A binder for this site on an animal acylphosphatase faces a mixed chemical problem. Arginines and lysines offer charge, an exposed phenylalanine offers a nonpolar surface, and a glycine-containing loop offers bare backbone, all close together.

The target sequence is: MATHQIILKSVEFEVFGRVQGVFFRKNTIEKAKALGLVGWVRNHCVRKSVQGCAQGQIEPLEELKEWLTKVGSPNSRISSCDFNNEKEISVLEFKDFTRYKTCST

The starting binder, a helical miniprotein of 94 residues, is: RYLEILEELVRRLNKIIARVLKKHGIYIENPKVDFGKINKDKIKKFNKKEFDSYLQIVFVKNIEKLAKKNKLPEEIEDDIAANFEDAYEEVMDR

A model of the two together, with the target as the first chain:
């Protein structure tokens, strides 16, 4: 009985542009939670980008990808967005969508 | 309640500015953000989502104004903004 399988996917993302210090992470978490997605987001340790991982059902995940590419936070300006390691998964690897620590010095 | 939150965020931002400038060896006399005329009556009419969105915009703009006024390198402006973003979330999550 394969006709009604729920397909879960995982995708890693990196968003470039004016995306740090403009509450991009906060708005990403709010959007992802509203879509029922799990994962994490953080500022990149070296690059001026925001990176993360999102997991969930296909349609919510595609909606997040479009938001990351075209909308973002109010003060952000998105130059580009990379999506990597997109794959089907059998089980969600996270329990919530959270902010990860940025590298400290 | 909103005005108290605003006041706490301003205090935290001013401390962050001082700390970041000291970390980078930069001296500015009285390094405080000037918010100008904040419409307190407008703020009292906001719901929580409107308040949150307004503050995100206002604080980013005022950090930019401070950096431009004092000709701060982008790295330093970014350090201030990133540290404030963290402090903002600590306050707003209460």
């Amino acid at each position: 009985m394969a006709t009604h399988q729920i397909i879960l996917k995982s995708v890693e993302f990196e968003v470039f542009g004016r995306v740090q210090g403009v509450f991009f992470r906060k708005n990403t978490i709010e959007k992802a939670k509203a879509l029922g997605l799990v994962g994490w987001v953080r500022n990149h340790c070296v690059r001026k980008s925001v990176q993360g991982c999102a997991q969930g059902q296909i349609e919510p995940l595609e909606e997040l990808k479009e938001w990351l590419t075209k909308v973002g936070s109010p003060n952000s300006r998105i130059s580009s967005c990379d999506f990597n390691n997109e794959k089907e998964i059998s089980v969600l690897e996270f329990k919530d969508f959270t902010r990860y620590k940025t590298c400290s010095t | 309640r909103y005005l108290e939150i605003l006041e706490e965020l301003v205090r935290r931002l001013n401390k962050i500015i001082a700390r970041v400038l000291k970390k980078h060896g930069i001296y500015i006399e009285n390094p405080k953000v000037d918010f100008g005329k904040i419409n307190k009556d407008k703020i009292k009419k906001f719901n929580k989502k409107e308040f949150d969105s307004y503050l995100q915009i206002v604080f980013v703009k005022n950090i930019e104004k401070l950096a431009k006024k004092n000709k701060l390198p982008e790295e330093i402006e970014d350090d201030i903004a990133a540290n404030f973003e963290d402090a903002y979330e600590e306050v707003m999550d209460r």

All structures and outcomes here are computed rather than measured, so each verdict is a prediction. The binder meets the target through its third and fourth helices. Each variant is built on the best design so far, called the reference, and compared with it. Mutations are always in the binder.

Modeling suggests that, with K42→L and E89→Y, the binder gains affinity. Position 42, in helix 2, stays clear of the target. In helix 4, E89 formed a salt bridge with target R99, whereas the tyrosine lies against target F23, R25, K26 and R99 and hydrogen-bonds to the K26 backbone. Binder D93 takes over the salt bridge. The ring is the likelier contributor, though the mutations are not separated. This variant becomes the reference.

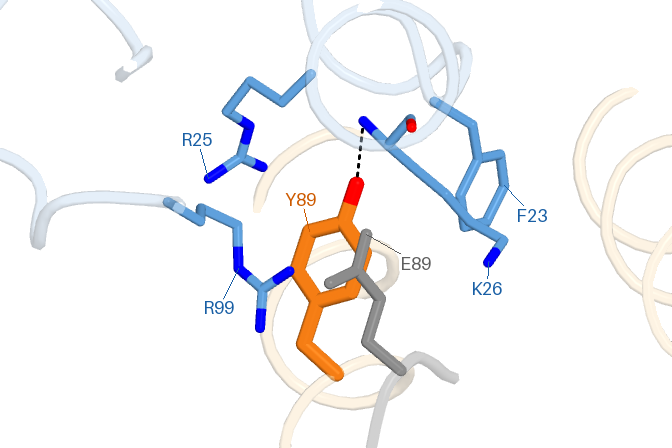
E89→Y with target F23, R25, K26 and R99, showing the old side chain in gray, the new one in orange and the target in blue. The close-ups each come from a single predicted structure, whose polar contacts are dashed; the text follows the consensus of the predictions, so the two can differ.

The binder with A82→L should bind less avidly than the reference. This helix 4 alanine grazes target G21 and R25, and leucine only brushes Q20, G21 and N43. Binder Y89 also leaves target F23, so the longer side chain may disturb the helix without finding a snug fit.

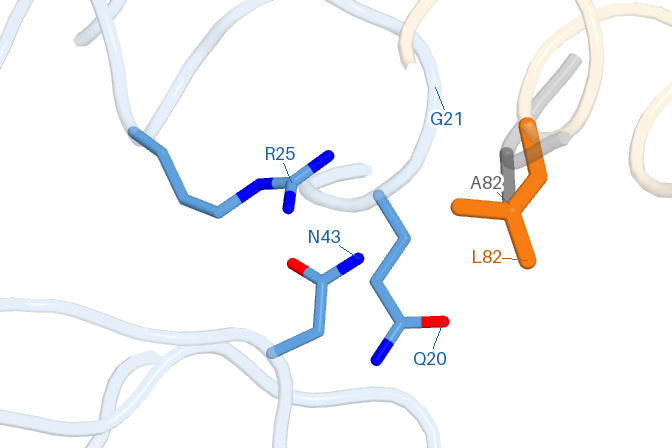
A82→L with target Q20, G21, R25 and N43.

Our model suggests that E77→K with Y89→I hinders recognition. Lysine gives up the salt bridge from helix 4 to target R18. Isoleucine still touches target K26 and R99, but lacks the ring's reach to F23 and R25 and its hydrogen bond. Either loss could be responsible.

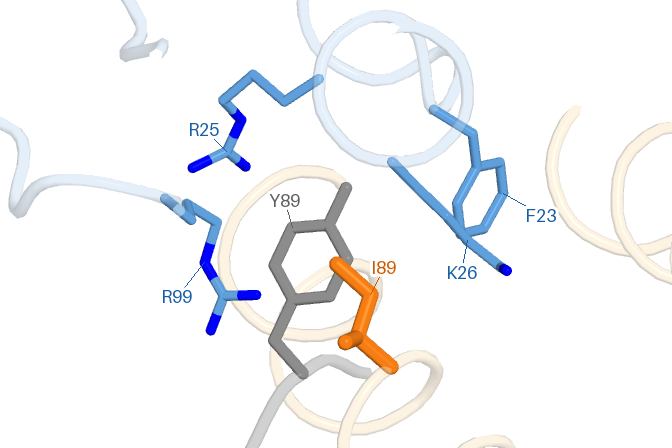
Y89→I with target F23, R25, K26 and R99.

Combining E77→A and D93→R yields a binder predicted to grip less firmly. The salt bridges to target R18 and R99 disappear, and neither new residue finds a partner. Removing acids, and adding a base, plausibly suits this positive surface poorly.

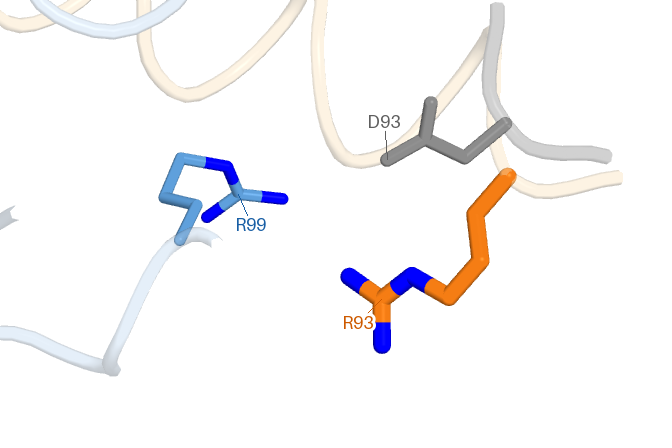
D93→R with target R99.

With K37→F, D52→S and Y89→E, modeling points to a large loss of affinity. Loop position 37 remains away from the interface. Serine in helix 3 cannot keep the salt bridge D52 made with target K26, and glutamate at 89 retains only a contact with that lysine. Both interface mutations thus strip interactions from the same target residue.

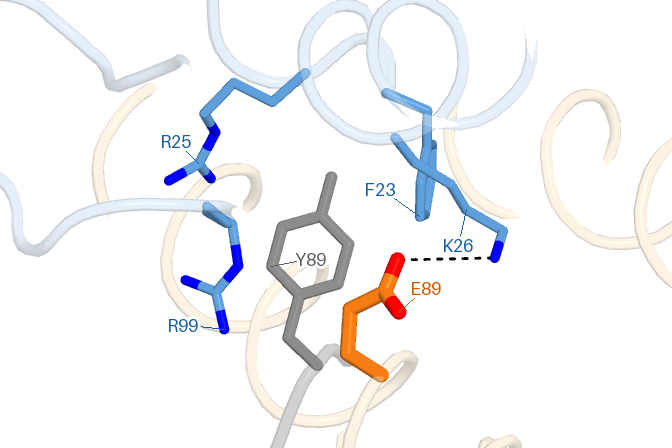
Y89→E with target F23, R25, K26 and R99.

The binder with Q56→Y should bind far less avidly. The helix 3 glutamine rests against target F23 and K26 and hydrogen-bonds to N27. Tyrosine keeps F23 and N27 but lets go of K26, while binder V60 loses target N75 and binder Y89 loses F23. The ring's bulk may be unsettling nearby contacts.

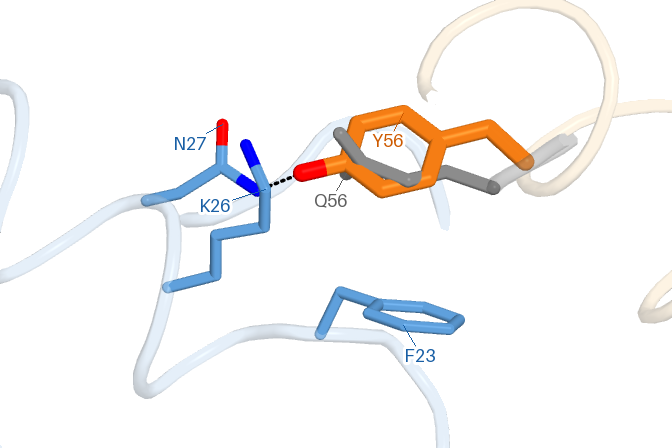
Q56→Y with target F23, K26 and N27.

Our model suggests that Q56→D with E77→Y greatly hinders recognition. Aspartate keeps the hydrogen bond to target N27 and reaches P74 and N75, but abandons F23. It also pairs with target K26 as binder D52 stops doing so, making that salt bridge merely an exchange. Tyrosine at 77 offers target R18 a hydrogen bond in place of a charge pair.

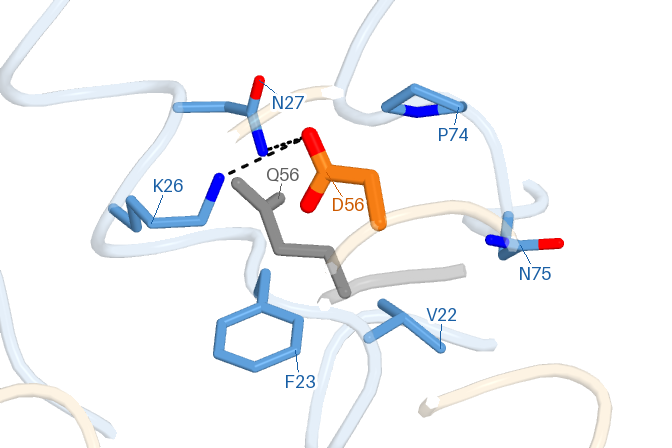
Q56→D with target V22, F23, K26, N27, P74 and N75.

Together, F84→L, D86→Y and Y89→G yield a binder predicted to grip far less firmly. No reliable complex emerges, so the new contacts cannot be read. The mutations remove aromatic rings that met target F23 and an acid that met R25, and glycine may also destabilize helix 4.

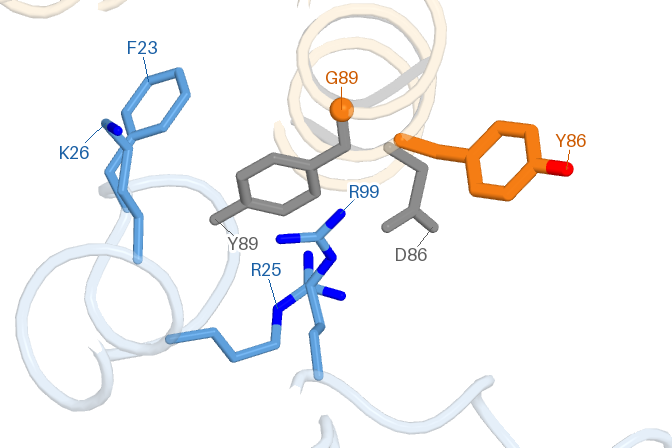
Y89→G and D86→Y, laid onto the reference pose, with target F23, R25, K26 and R99.

Modeling suggests that, with E64→L, Y88→Q and D93→E, affinity falls sharply. Leucine in helix 3 forfeits the salt bridge to target R18. Glutamine in helix 4 touches target F23 but no longer K26, as the tyrosine did. E93 preserves the pairing with target R99, which makes the other two mutations the likelier causes.

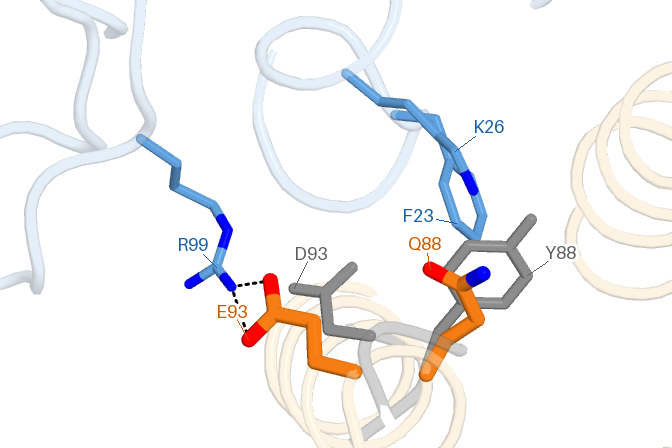
Y88→Q and D93→E with target F23, K26 and R99.

The binder with A82→V should bind more avidly than the reference. Valine settles against target Q20, where alanine made only glancing contacts with the surrounding surface. Given the leucine result, this spot appears to have room for a compact branched side chain but not a longer one. A82→V is carried forward into the new reference.

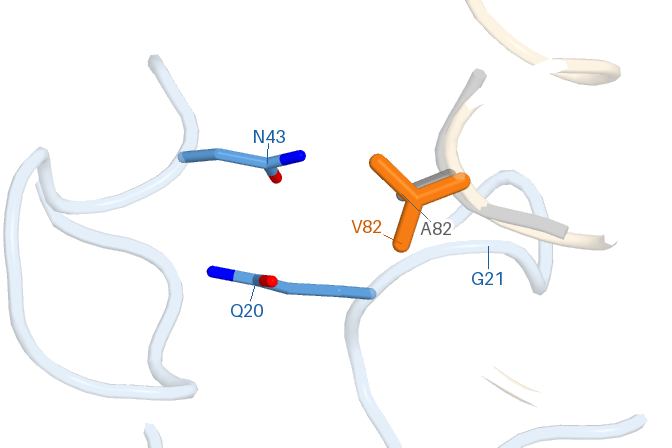
A82→V with target Q20, G21 and N43.

Our model suggests that K61→E has little effect on recognition. Neither residue at this helix 3 position engages the target consistently, so adding an acid is apparently not enough without a partner for it. The reference stands.

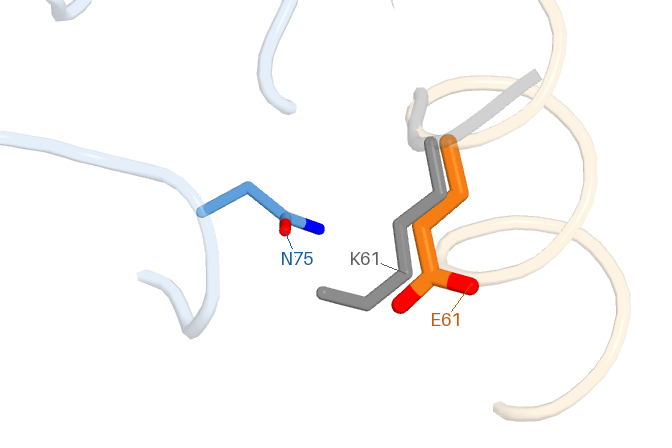
K61→E with target N75.

V10→I yields a binder predicted to grip about as firmly. This conservative mutation lies in helix 1, away from the interface, and is not kept.

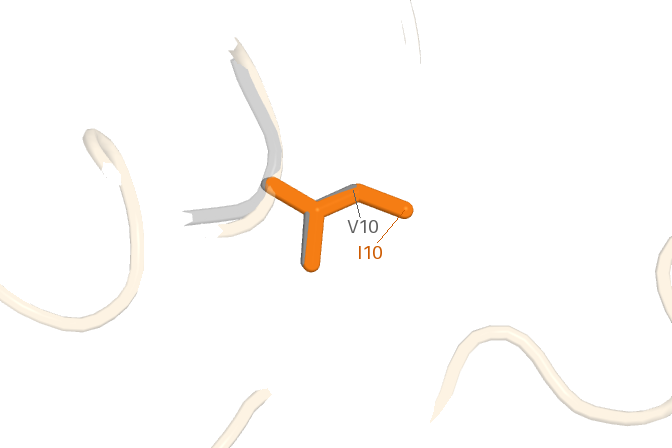
V10→I, with no target residue near enough to draw.

With E85→Q, modeling indicates a large loss of affinity. In helix 4, E85 hydrogen-bonds to the backbone of target G21, V22 and F23 and forms a salt bridge with R25. Glutamine is nearly the same size, yet the model can no longer place the binder reliably. The likely reason is that a run of backbone NH groups beside an arginine calls for an anion, and a neutral amide is a poor substitute.

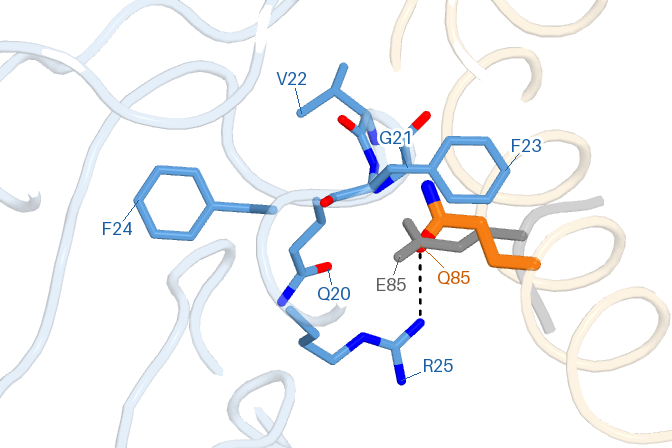
E85→Q with target Q20 through R25.

The binder with I57→A, V60→A and E85→N should bind far less avidly, and its placement is again uncertain. The alanines trim helix 3, where I57 skimmed target N75 and V60 sat against V22, F23 and N75. Losing the charge at 85 could explain the result alone, so the alanines cannot be judged.

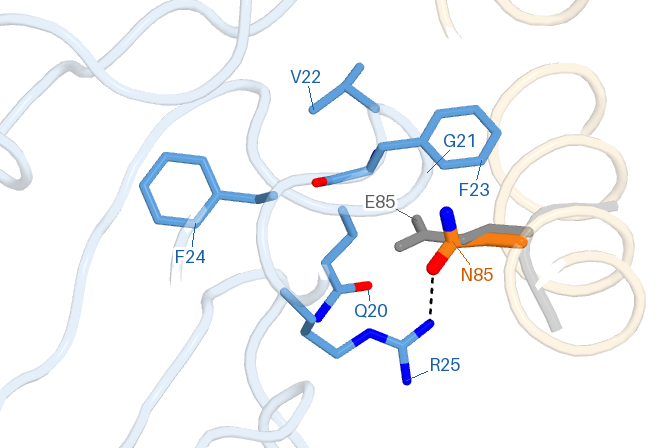
E85→N with target Q20 through R25.

Our model suggests that Q56→L, E64→Q and Y89→E together strongly hinder recognition. Leucine keeps target F23 but cannot hydrogen-bond to N27, and glutamine at 64 has no charge to pair with target R18. Glutamate at 89 touches only target R99, while binder D93 loses its salt bridge there, with D86 picking one up. The blame cannot be divided among the mutations.

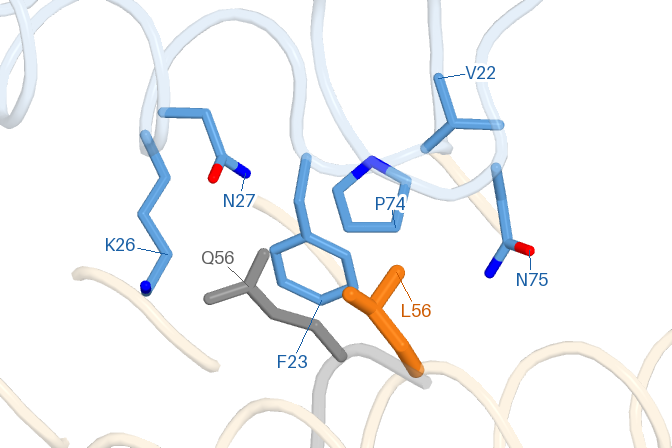
Q56→L with target V22, F23, K26, N27, P74 and N75.

Pairing E7→D with E64→D yields a binder predicted to grip about as firmly. Position 7, in helix 1, is remote, and the shorter acid at 64 still pairs with target R18. Charge seems to matter more than length here. The reference is unchanged.

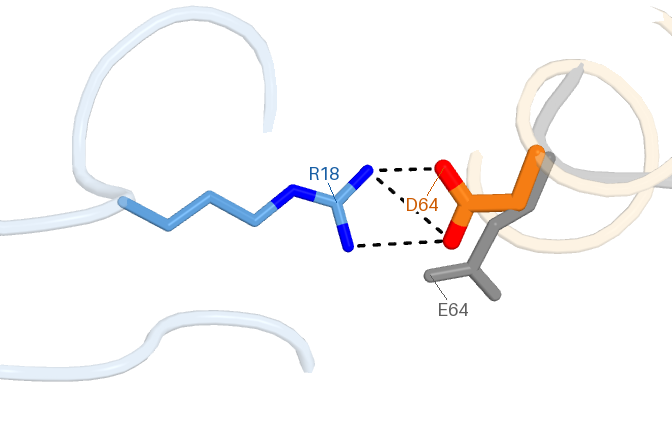
E64→D with target R18.

Modeling suggests that, with Q56→Y on the reference that now carries V82, the binder loses affinity. Here the tyrosine touches target F23, N27 and P74 and hydrogen-bonds to K26 and N27. Those contacts look favorable and do not explain the loss. Binder V60 does slip off target V22, again hinting that the ring disturbs its neighbor.

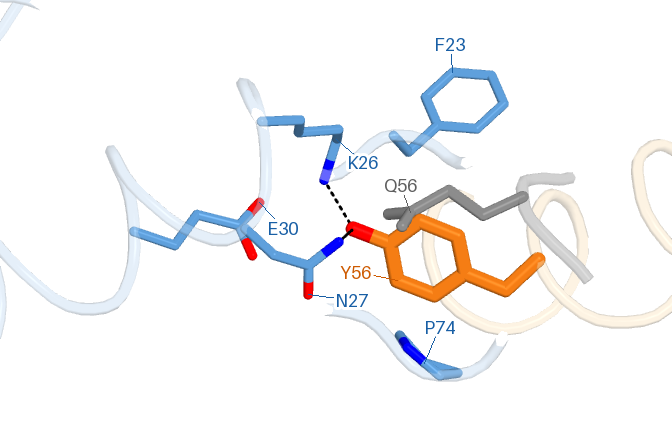
Q56→Y with target F23, K26, N27, E30 and P74.

The binder with K61→E, D86→E and D93→E should bind more avidly. E61 only skims target N75, while E86 and E93 maintain the salt bridges to target R25 and R99. Binder D52 also no longer sits close to the like-charged target E30. Since K61→E alone made little difference, the longer acids may reach their arginines more comfortably, though neither is tested alone. All three mutations join the reference.

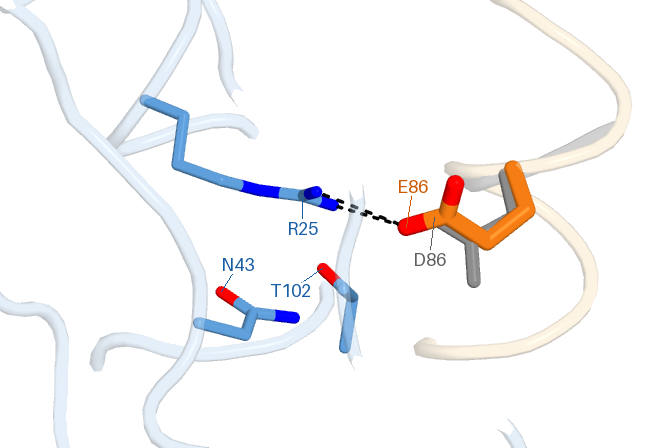
D86→E with target R25, N43 and T102.

Our model suggests that R1→S, V10→I and F35→S together enhance recognition. None of these positions, at the N-terminus, in helix 1 and in a loop, contacts the target. Elsewhere, binder I57 regains target P74 and binder Y89 regains F23, although D52 again approaches target E30. The benefit is presumably indirect, and the contacts do not reveal which mutation supplies it. This variant becomes the reference.

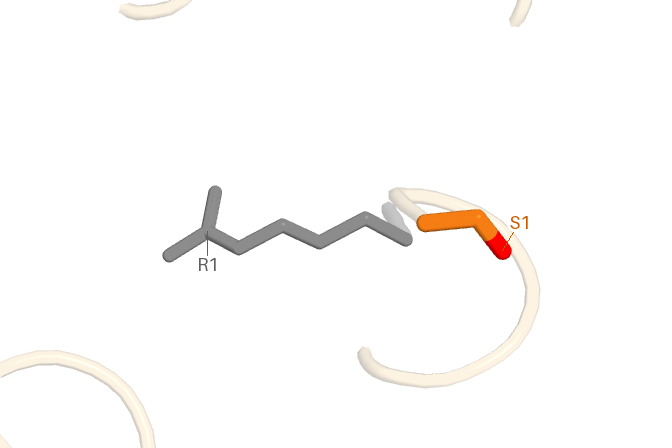
R1→S, with no target residue near enough to draw.

That reference is the best design overall, with a confidently modeled interface and far stronger predicted binding than the start. It carries R1→S, V10→I, F35→S, K42→L, K61→E, A82→V, D86→E, E89→Y and D93→E.

Its sequence is: SYLEILEELIRRLNKIIARVLKKHGIYIENPKVDSGKINKDLIKKFNKKEFDSYLQIVFVENIEKLAKKNKLPEEIEDDIAVNFEEAYYEVMER

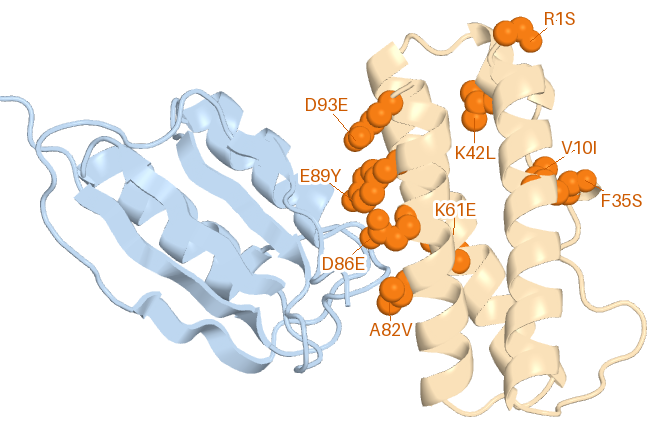
The final complex, with the target in pale blue, the binder in pale orange and side chains that differ from the start as orange spheres.

For this target, the predictions favor above all a glutamate at binder position 85, facing the backbone of target G21 to F23 and the charge of R25. They favor further acids where a basic partner awaits: binder 52 for target K26, 64 and 77 for R18, 86 for R25 and 93 for R99. Target F23 is best surrounded by binder V60, F84, Y88 and Y89, with the tyrosines also meeting K26, though the support for these residues and the outer acids comes from combined mutations. Glutamine is preferred at binder 56, for its hydrogen bond to target N27 and perhaps its modest size, and valine at 82, against target Q20. The predictions argue against neutralizing position 85, removing paired acids, giving up the ring at 89, or introducing bulk such as tyrosine at 56 or leucine at 82.